Designing a minibinder for a bacterial PIN domain-containing protein

Target sequence: MATYLDTNYLVRFLTKDIKVQAETAKKIIENDKIYIANIVLAEVVYILETHYKANKKELCNVLISLIKQPNVSTSSFVPLSLNIYKNERVSFYDSLLLAEVLNSKSQLKSFDKKLLKTHSKYK

Starting binder sequence: SEEEERERREKREELRELLKEFEEALDERDEVKEELKKSSGSSSESLWGRLITVMFKLALNSNEIKRLMKELGDADEEDEEKYAKLKKRFR

This is the structural model for those sequences.
């Protein structure tokens, strides 16, 4: 049975800016079988980049390391989405979409030529 | 102006403190990585938490160092050289 975390649990764990909450989150993240929903992951990326000014590539490396832990689960295409986001000039929302489309071997229709170009690169 | 010069001096001191913190965090990251190589089983889960959080601290510090060096524009050659070595170590 998986424990789902909201955005603030992950933010507190990583930043430790609110010490009591960071310690609580740390205990859960280290001891539970946890699941990170795509919507939570997207919000975490946004907050850590825009409010905490984390470097995009390093943030992707941090998140990749987190989801590689044996007690942490995500959608199967999330590692691909983080790799696309790390290496391409697209939003993280676009990288999630691309990863899902690629993982399901589906067609992508868009009016955004950059998104289509990125999709073709990873096909 | 005297106020501008004081502000630049304060930023240089802040930069040097951040470089020290960055180096210490890199040392901790390397120490945790070495401990992870030696450990097996349950102790590795606790070490992974330390590794993840120190990696995030490095991500924040590296950005702040870059910002300060850009604002200073003429950072000390010694400070620039130290950052270049640490950045390569960070990758």
């Amino acid at each position: 049975m998986a424990t789902y975390l909201d955005t603030n649990y992950l933010v507190r764990f990583l930043t430790k800016d609110i010490k009591v909450q960071a310690e609580t989150a740390k205990k859960i993240i280290e001891n539970d079988k946890i699941y990170i929903a795509n919507i939570v992951l997207a919000e975490v990326v946004y907050i850590l980049e825009t409010h905490y000014k984390a470097n995009k590539k390093e943030l992707c490396n941090v998140l990749i390391s987190l989801i590689k832990q044996p007690n942490v689960s995500t959608s199967s295409f999330v590692p691909l989405s983080l790799n696309i986001y790390k290496n391409e000039r697209v939003s993280f929302y676009d990288s999630l979409l691309l990863a899902e489309v690629l993982n399901s071997k589906s067609q992508l229709k868009s009016f955004d030529k950059k998104l289509l170009k990125t999709h073709s690169k990873y096909k | 102006s005297e106020e501008e010069e004081r502000e630049r001096r304060e930023k240089r001191e802040e930069l040097r403190e951040l470089l020290k913190e960055f180096e210490e965090a890199l040392d901790e990251r390397d120490e945790v990585k070495e401990e992870l190589k030696k450990s097996s089983g349950s102790s590795s889960e606790s070490l992974w938490g330390r590794l993840i959080t120190v990696m995030f601290k490095l991500a924040l510090n590296s950005n702040e160092i870059k910002r300060l060096m850009k604002e200073l524009g003429d950072a000390d050659e010694e400070d620039e050289e130290k950052y270049a070595k640490l950045k390569k170590r960070f990758r």

The structures and binding effects described here are model predictions, and experiments could show otherwise.

Trial 1. What does S46K do to the starting design, the first template? S46, in binder helix 2, only grazes target E30. Result: The variant is expected to be a weaker binder and is dropped. It has no reliable modelled pose. Lysine could in principle pair with the glutamate, so the contacts leave the loss unexplained.

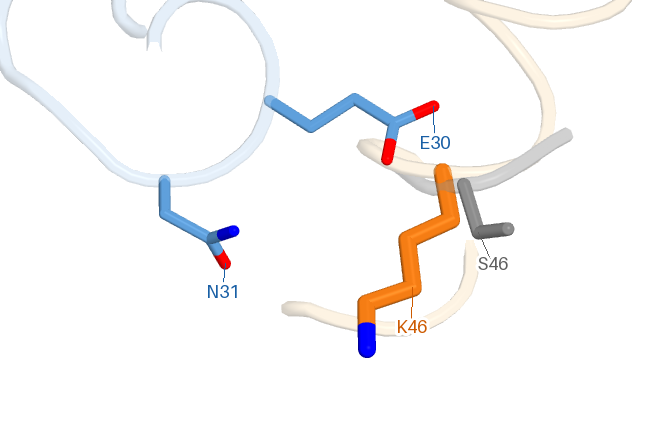
S46K near target E30 and N31, with the old side chain in gray, the new one in orange and target residues in blue. Only one of the repeated predictions is pictured each time, with dashes for its possible hydrogen bonds; only those that persist from model to model count as bonds in the text.

Trial 2. How does K66R fare? K66, further along helix 2, brushes target N55. Result: A weaker binder is expected, so the template stays. The complex cannot be placed with confidence, and so faint an original contact does not explain why keeping the charge is not enough.

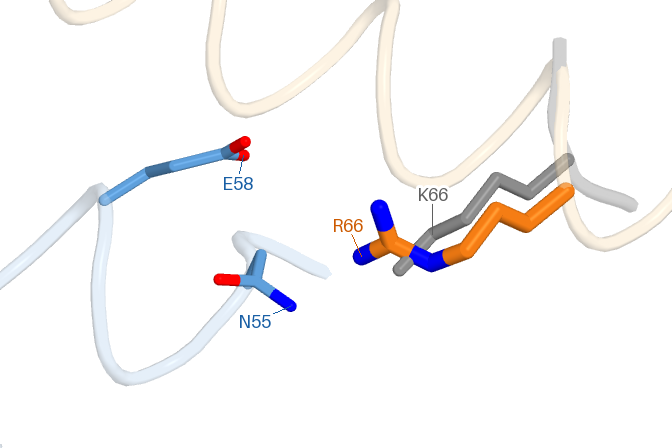
K66R beside target N55 and E58.

Trial 3. What happens with F56M? F56, in helix 2, lies against a largely hydrophobic patch of target L14, T15, L48, A54, L59 and V62. Result: This design is expected to be a stronger binder and becomes the template. M56 keeps the three leucines and the valine. Binder W48 gains target K68 and P70, and target F13 trades binder T53 for I52. A slimmer side chain may let the helix settle better than the rigid ring does.

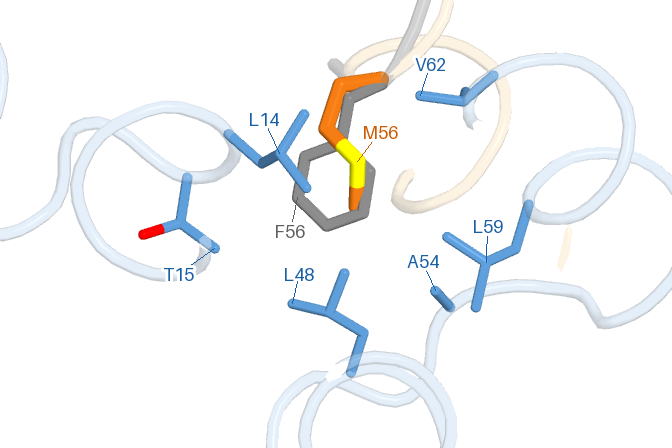
F56M among target L14, T15, L48, A54, L59 and V62.

Trial 4. What comes of M55L+N63A, both in helix 2? M55 rests on target N61, V62 and S65, while N63 hydrogen-bonds to target N55 and the backbone of target K53. Result: The pair is expected to make a far weaker binder and is set aside. No dependable pose emerges. Branched leucine may fit less well than flexible methionine, though the two swaps are not separated.

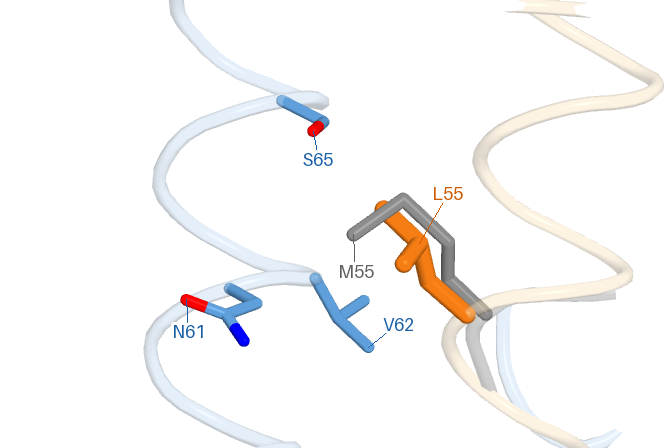
M55L next to target N61, V62 and S65.

Trial 5. How does E45Q+S62R compare with the template? E45, near the start of helix 2, just reaches target E30, and S62, in the same helix, hydrogen-bonds to target E58. Result: Expect a far weaker binder, with no trustworthy pose, so neither swap is kept. Both look sensible by charge, but arginine may be too long for the space serine occupies.

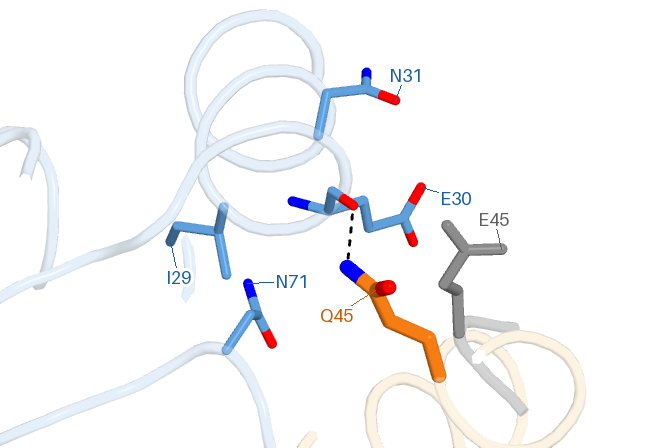
E45Q near target I29, E30, N31 and N71.

Trial 6. What is the effect of A59D+F90W? A59 in helix 2 and F90 in helix 3 both lean on target E58, and A59 makes a backbone-to-backbone hydrogen bond with target N55. Result: The variant is expected to be a much weaker binder, and the template stands. Its pose is uncertain. Aspartate may be repelled by target E58, and the larger ring could add crowding.

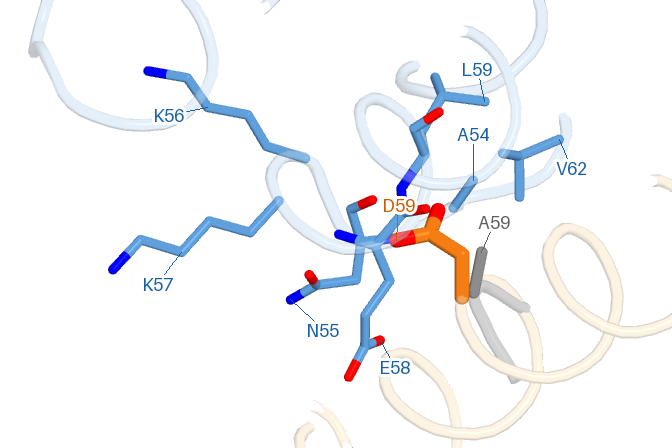
A59D, laid onto the earlier design's pose, near target A54, N55, E58 and L59.

Trial 7. What about E45Q+A59G? Binder E45 skims target E30, while binder A59 contacts target N55 and E58. Result: A far weaker binder is expected, and the swaps are discarded. No clear pose is found. Glycine removes a packing methyl group and tends to loosen helices, but E45Q, shared with trial 5, could also be responsible.

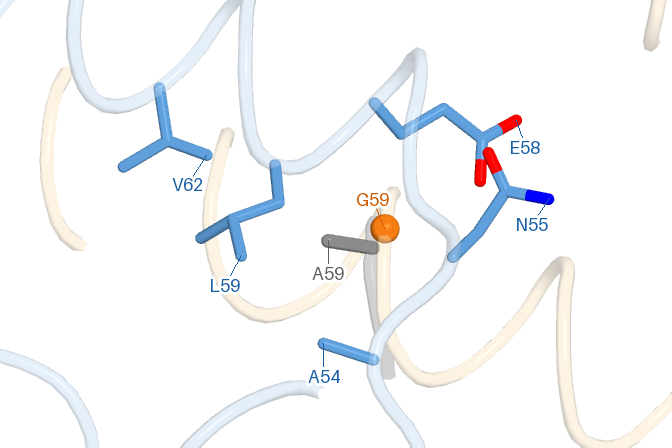
A59G, laid onto the earlier design's pose, near target A54, N55, E58 and L59.

Trial 8. Where does M55A+L60V lead? Binder M55 covers target N61, V62 and S65, and L60, also in helix 2, meets target Y52 and A54. Result: This design is expected to be a far weaker binder and goes no further. It lacks a credible pose. Shortening both side chains probably removes useful nonpolar contact, in unknown shares.

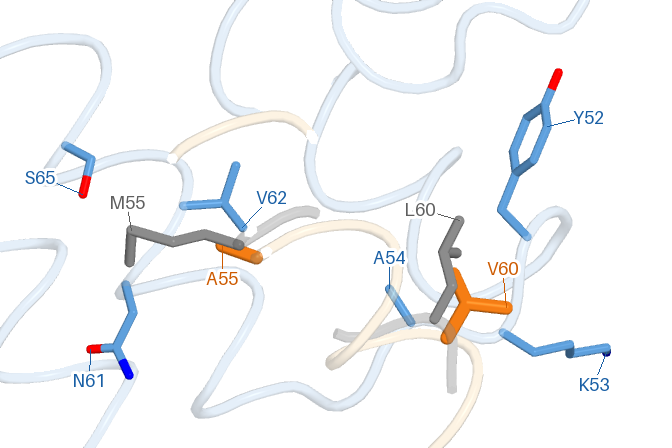
L60V and M55A, with target Y52, A54, N61, V62 and S65.

Trial 9. What does L60W+S62Y bring? Binder L60 sits against target Y52 and A54, and binder S62 offers its hydroxyl to target E58. Result: The expectation is a much weaker binder, leaving the template as it is. The binding geometry is unresolved. Either large ring may be more than this end of the interface can accommodate.

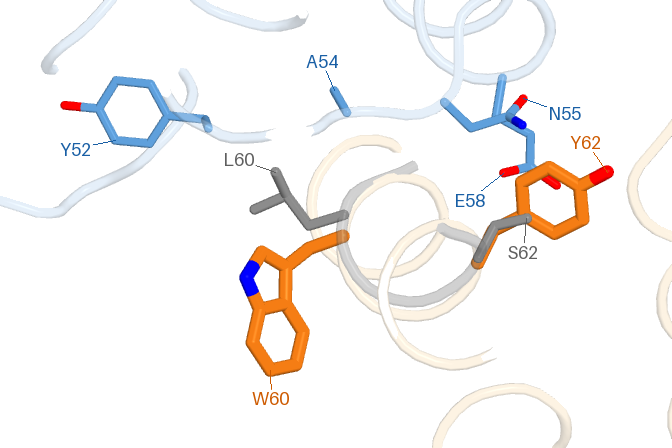
L60W and S62Y, laid onto the earlier design's pose, near target Y52, A54, N55 and E58.

Trial 10. How does E45L+F90W turn out? Binder E45 lies at the fringe of target E30, and binder F90 rests on target E58. Result: The variant is expected to be a far weaker binder, has no reliable pose and is dropped. F90W also appears in trial 6, which casts suspicion on tryptophan without isolating it.

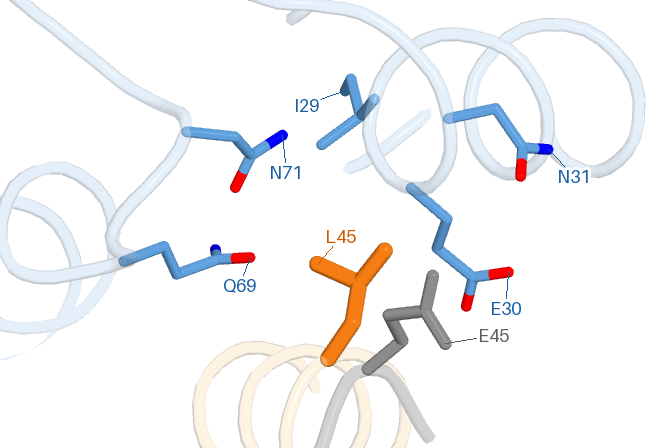
E45L, laid onto the earlier design's pose, near target E30, N31, Q69 and N71.

Trial 11. What follows from S46K+G49A+T53E+A59M, all in helix 2? In the current template, S46 and G49 make no lasting target contact, T53 touches target K16, and A59 meets target N55 and E58. Result: A far stronger binder is expected, and all four swaps enter the template. E53 forms salt bridges with target K16 and K26 and lies against target F13. M59 spreads over target A54, E58 and L59, K46 reaches target E30, and A49 lightly touches target F13, E30 and Q69. Matched charges, fuller packing and a helix stiffened by alanine may all contribute. S46K loses on its own in trial 1, so its effect seems to depend on context, or the other swaps outweigh it.

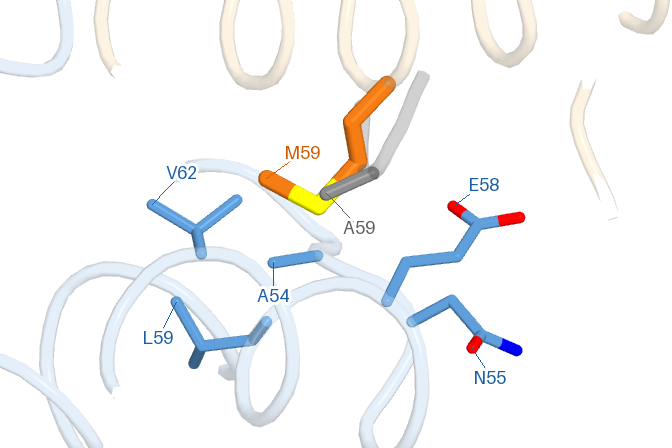
A59M with target A54, N55, E58, L59 and V62.

Trial 12. What changes with W48M+F90E? W48, in helix 2, spans target S65, K68, Q69 and P70, while binder F90 contacts target E58. Result: This pair is expected to give a far weaker binder and is not kept. M48 retains only target Q69, and E90 puts a negative charge close to target E58. Lost ring packing and repulsion probably outweigh a new salt bridge from binder K87 to that glutamate.

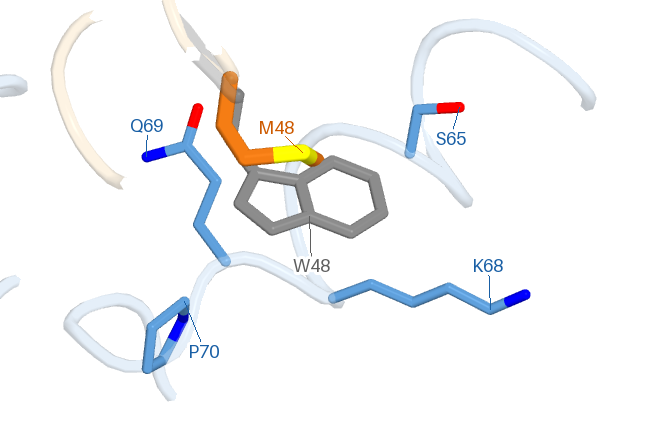
W48M beside target S65, K68, Q69 and P70.

Trial 13. How does E53Y+M55T+M56Y+F90Y fare? Binder E53 pairs with target K16 and K26 and touches F13. Binder M55 meets target N61 and V62, M56 meets target L14 and V62, and F90 meets target E58. Result: The design is expected to be a much weaker binder, so the template holds. No firm pose is obtained. Removing the charge at 53 and putting a bulky ring at 56 are plausible causes, but the four swaps cannot be disentangled.

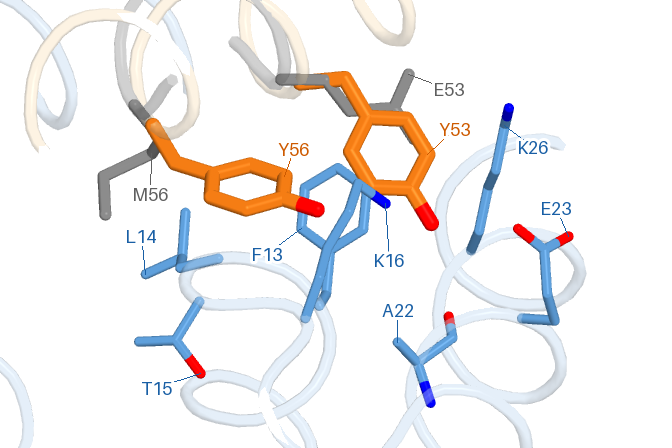
E53Y and M56Y, laid onto the earlier design's pose, near target F13, L14, T15, K16 and K26.

Trial 14. What does M55W+M56F do? Both binder methionines touch target V62, with M55 also on target N61 and M56 on target L14. Result: A far weaker binder is expected, and both methionines stay. W55 keeps only target V62, F56 contacts target L14, T15, L48 and V62, and binder N63 loses a hydrogen bond to the backbone of target Y52. Adjacent rings may prop the helix away from its best position.

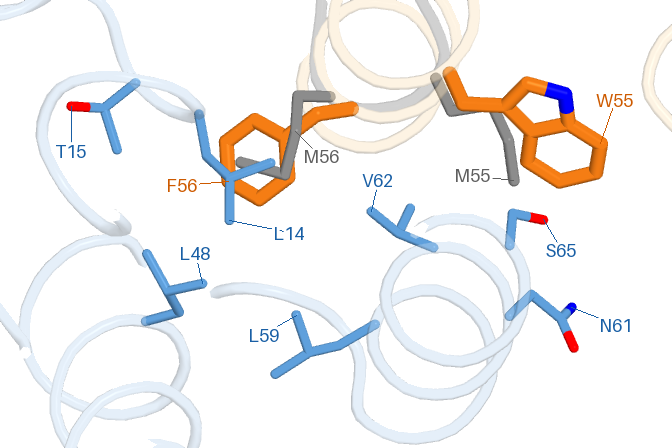
M56F and M55W among target L14, T15, L48, N61 and V62.

Trial 15. What is the outcome of E45P+I52V? Binder E45 now rests on target N71, and I52, in helix 2, sits against target F13, S65 and L66. Result: The variant is expected to be a stronger binder and takes over as the template. P45 contacts target E30, P70 and N71, while the smaller V52 keeps all three partners. Proline often suits the first turn of a helix and may steady it here, although neither swap is tested alone.

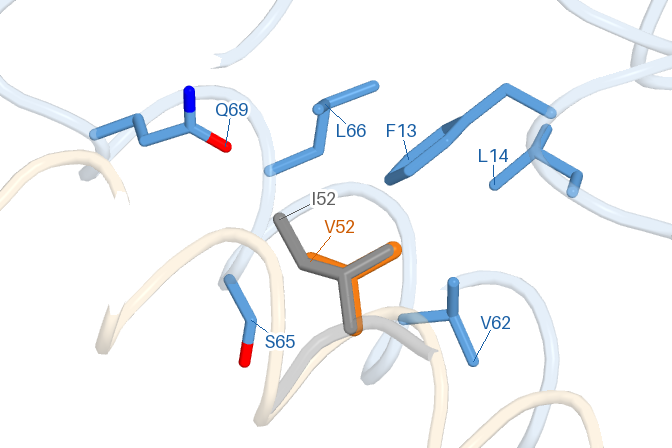
I52V with target F13, V62, S65, L66 and Q69.

Trial 16. What does E53Y do by itself? Binder E53 lies on target F13 and forms salt bridges with target K16 and K26. Result: This single swap is expected to make a far weaker binder, so the glutamate remains. Y53 touches only target K16, and both salt bridges are gone. The site appears to favor a negative charge between the lysines over a neutral ring.

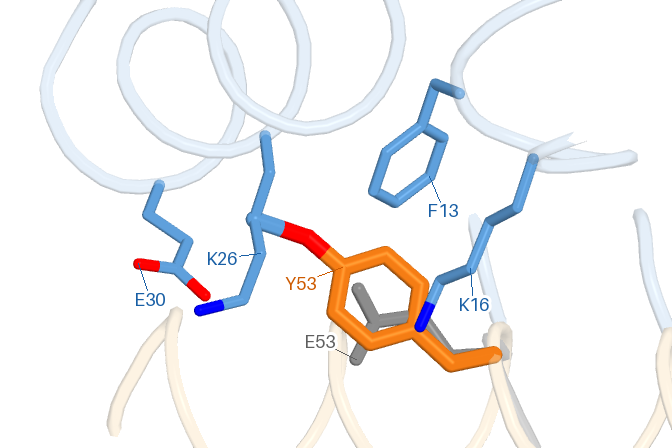
E53Y near target F13, K16, K26 and E30.

Trial 17. What comes of M56A+N63A? Binder M56 contacts target L14, L48 and V62, and binder N63 hydrogen-bonds to the backbone of target Y52 and K53. Result: The design is expected to be a stronger binder, and both swaps are kept. A56 touches only target L14, A63 rests on target K53, and binder L60 gains target T15. Binder W48 loses target S65, and A49 loses a backbone hydrogen bond to target Q69. These contacts do not readily explain the gain, but alanines may stabilize the helix and let it sit closer. N63A's presence here also points toward M55L as the problem in trial 4, though the templates differ.

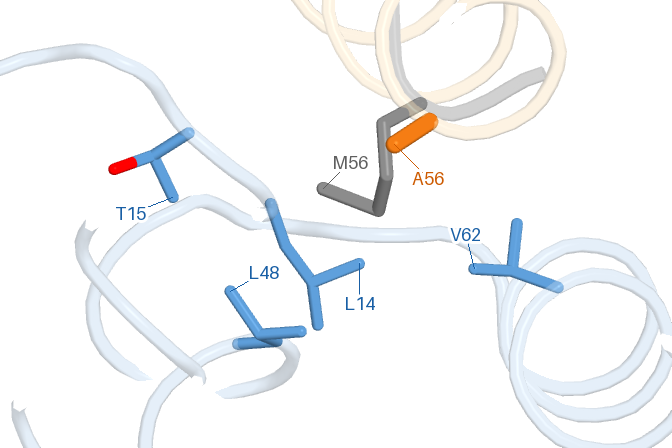
M56A among target L14, T15, L48 and V62.

The design from trial 17 is the best overall and is expected to be a far stronger binder than the start. It carries E45P+S46K+G49A+I52V+T53E+F56A+A59M+N63A, and its interface is predicted with confidence.

Final binder sequence: SEEEERERREKREELRELLKEFEEALDERDEVKEELKKSSGSSSPKLWARLVEVMAKLMLNSAEIKRLMKELGDADEEDEEKYAKLKKRFR

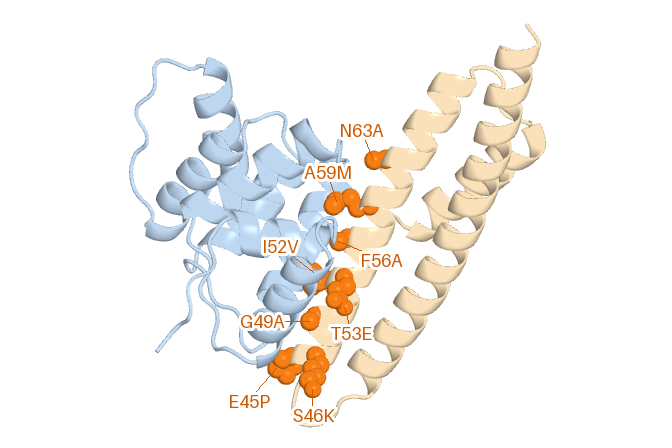
The whole final complex, with the target in pale blue, the binder in pale orange and side chains that differ from the start as orange spheres.

What does this target want from a binder? The predictions favor one main helix combining well-fitted nonpolar side chains with matched charges. The clearest preference is glutamate at binder position 53, between target K16 and K26. Other choices rest mostly on combined swaps: P45 and W48 against the target loop around P70, K46 near target E30, and V52 on target F13 and L66. Further along, the favored design has flexible methionines at 55, on target N61 and V62, and at 59, on target A54, E58 and L59, followed by L60 on target T15 and Y52. Small alanines serve at 49, 56 and 63, while K87 and F90 from helix 3 meet target E58.

The predictions argue against tyrosine at binder position 53 and, less directly, against acids at 59 or 90 beside target E58, large rings at 55, 56, 60 or 62, and replacing W48 or M55. At position 56, the favored side chain is the smallest tried, even though it touches the least of the target.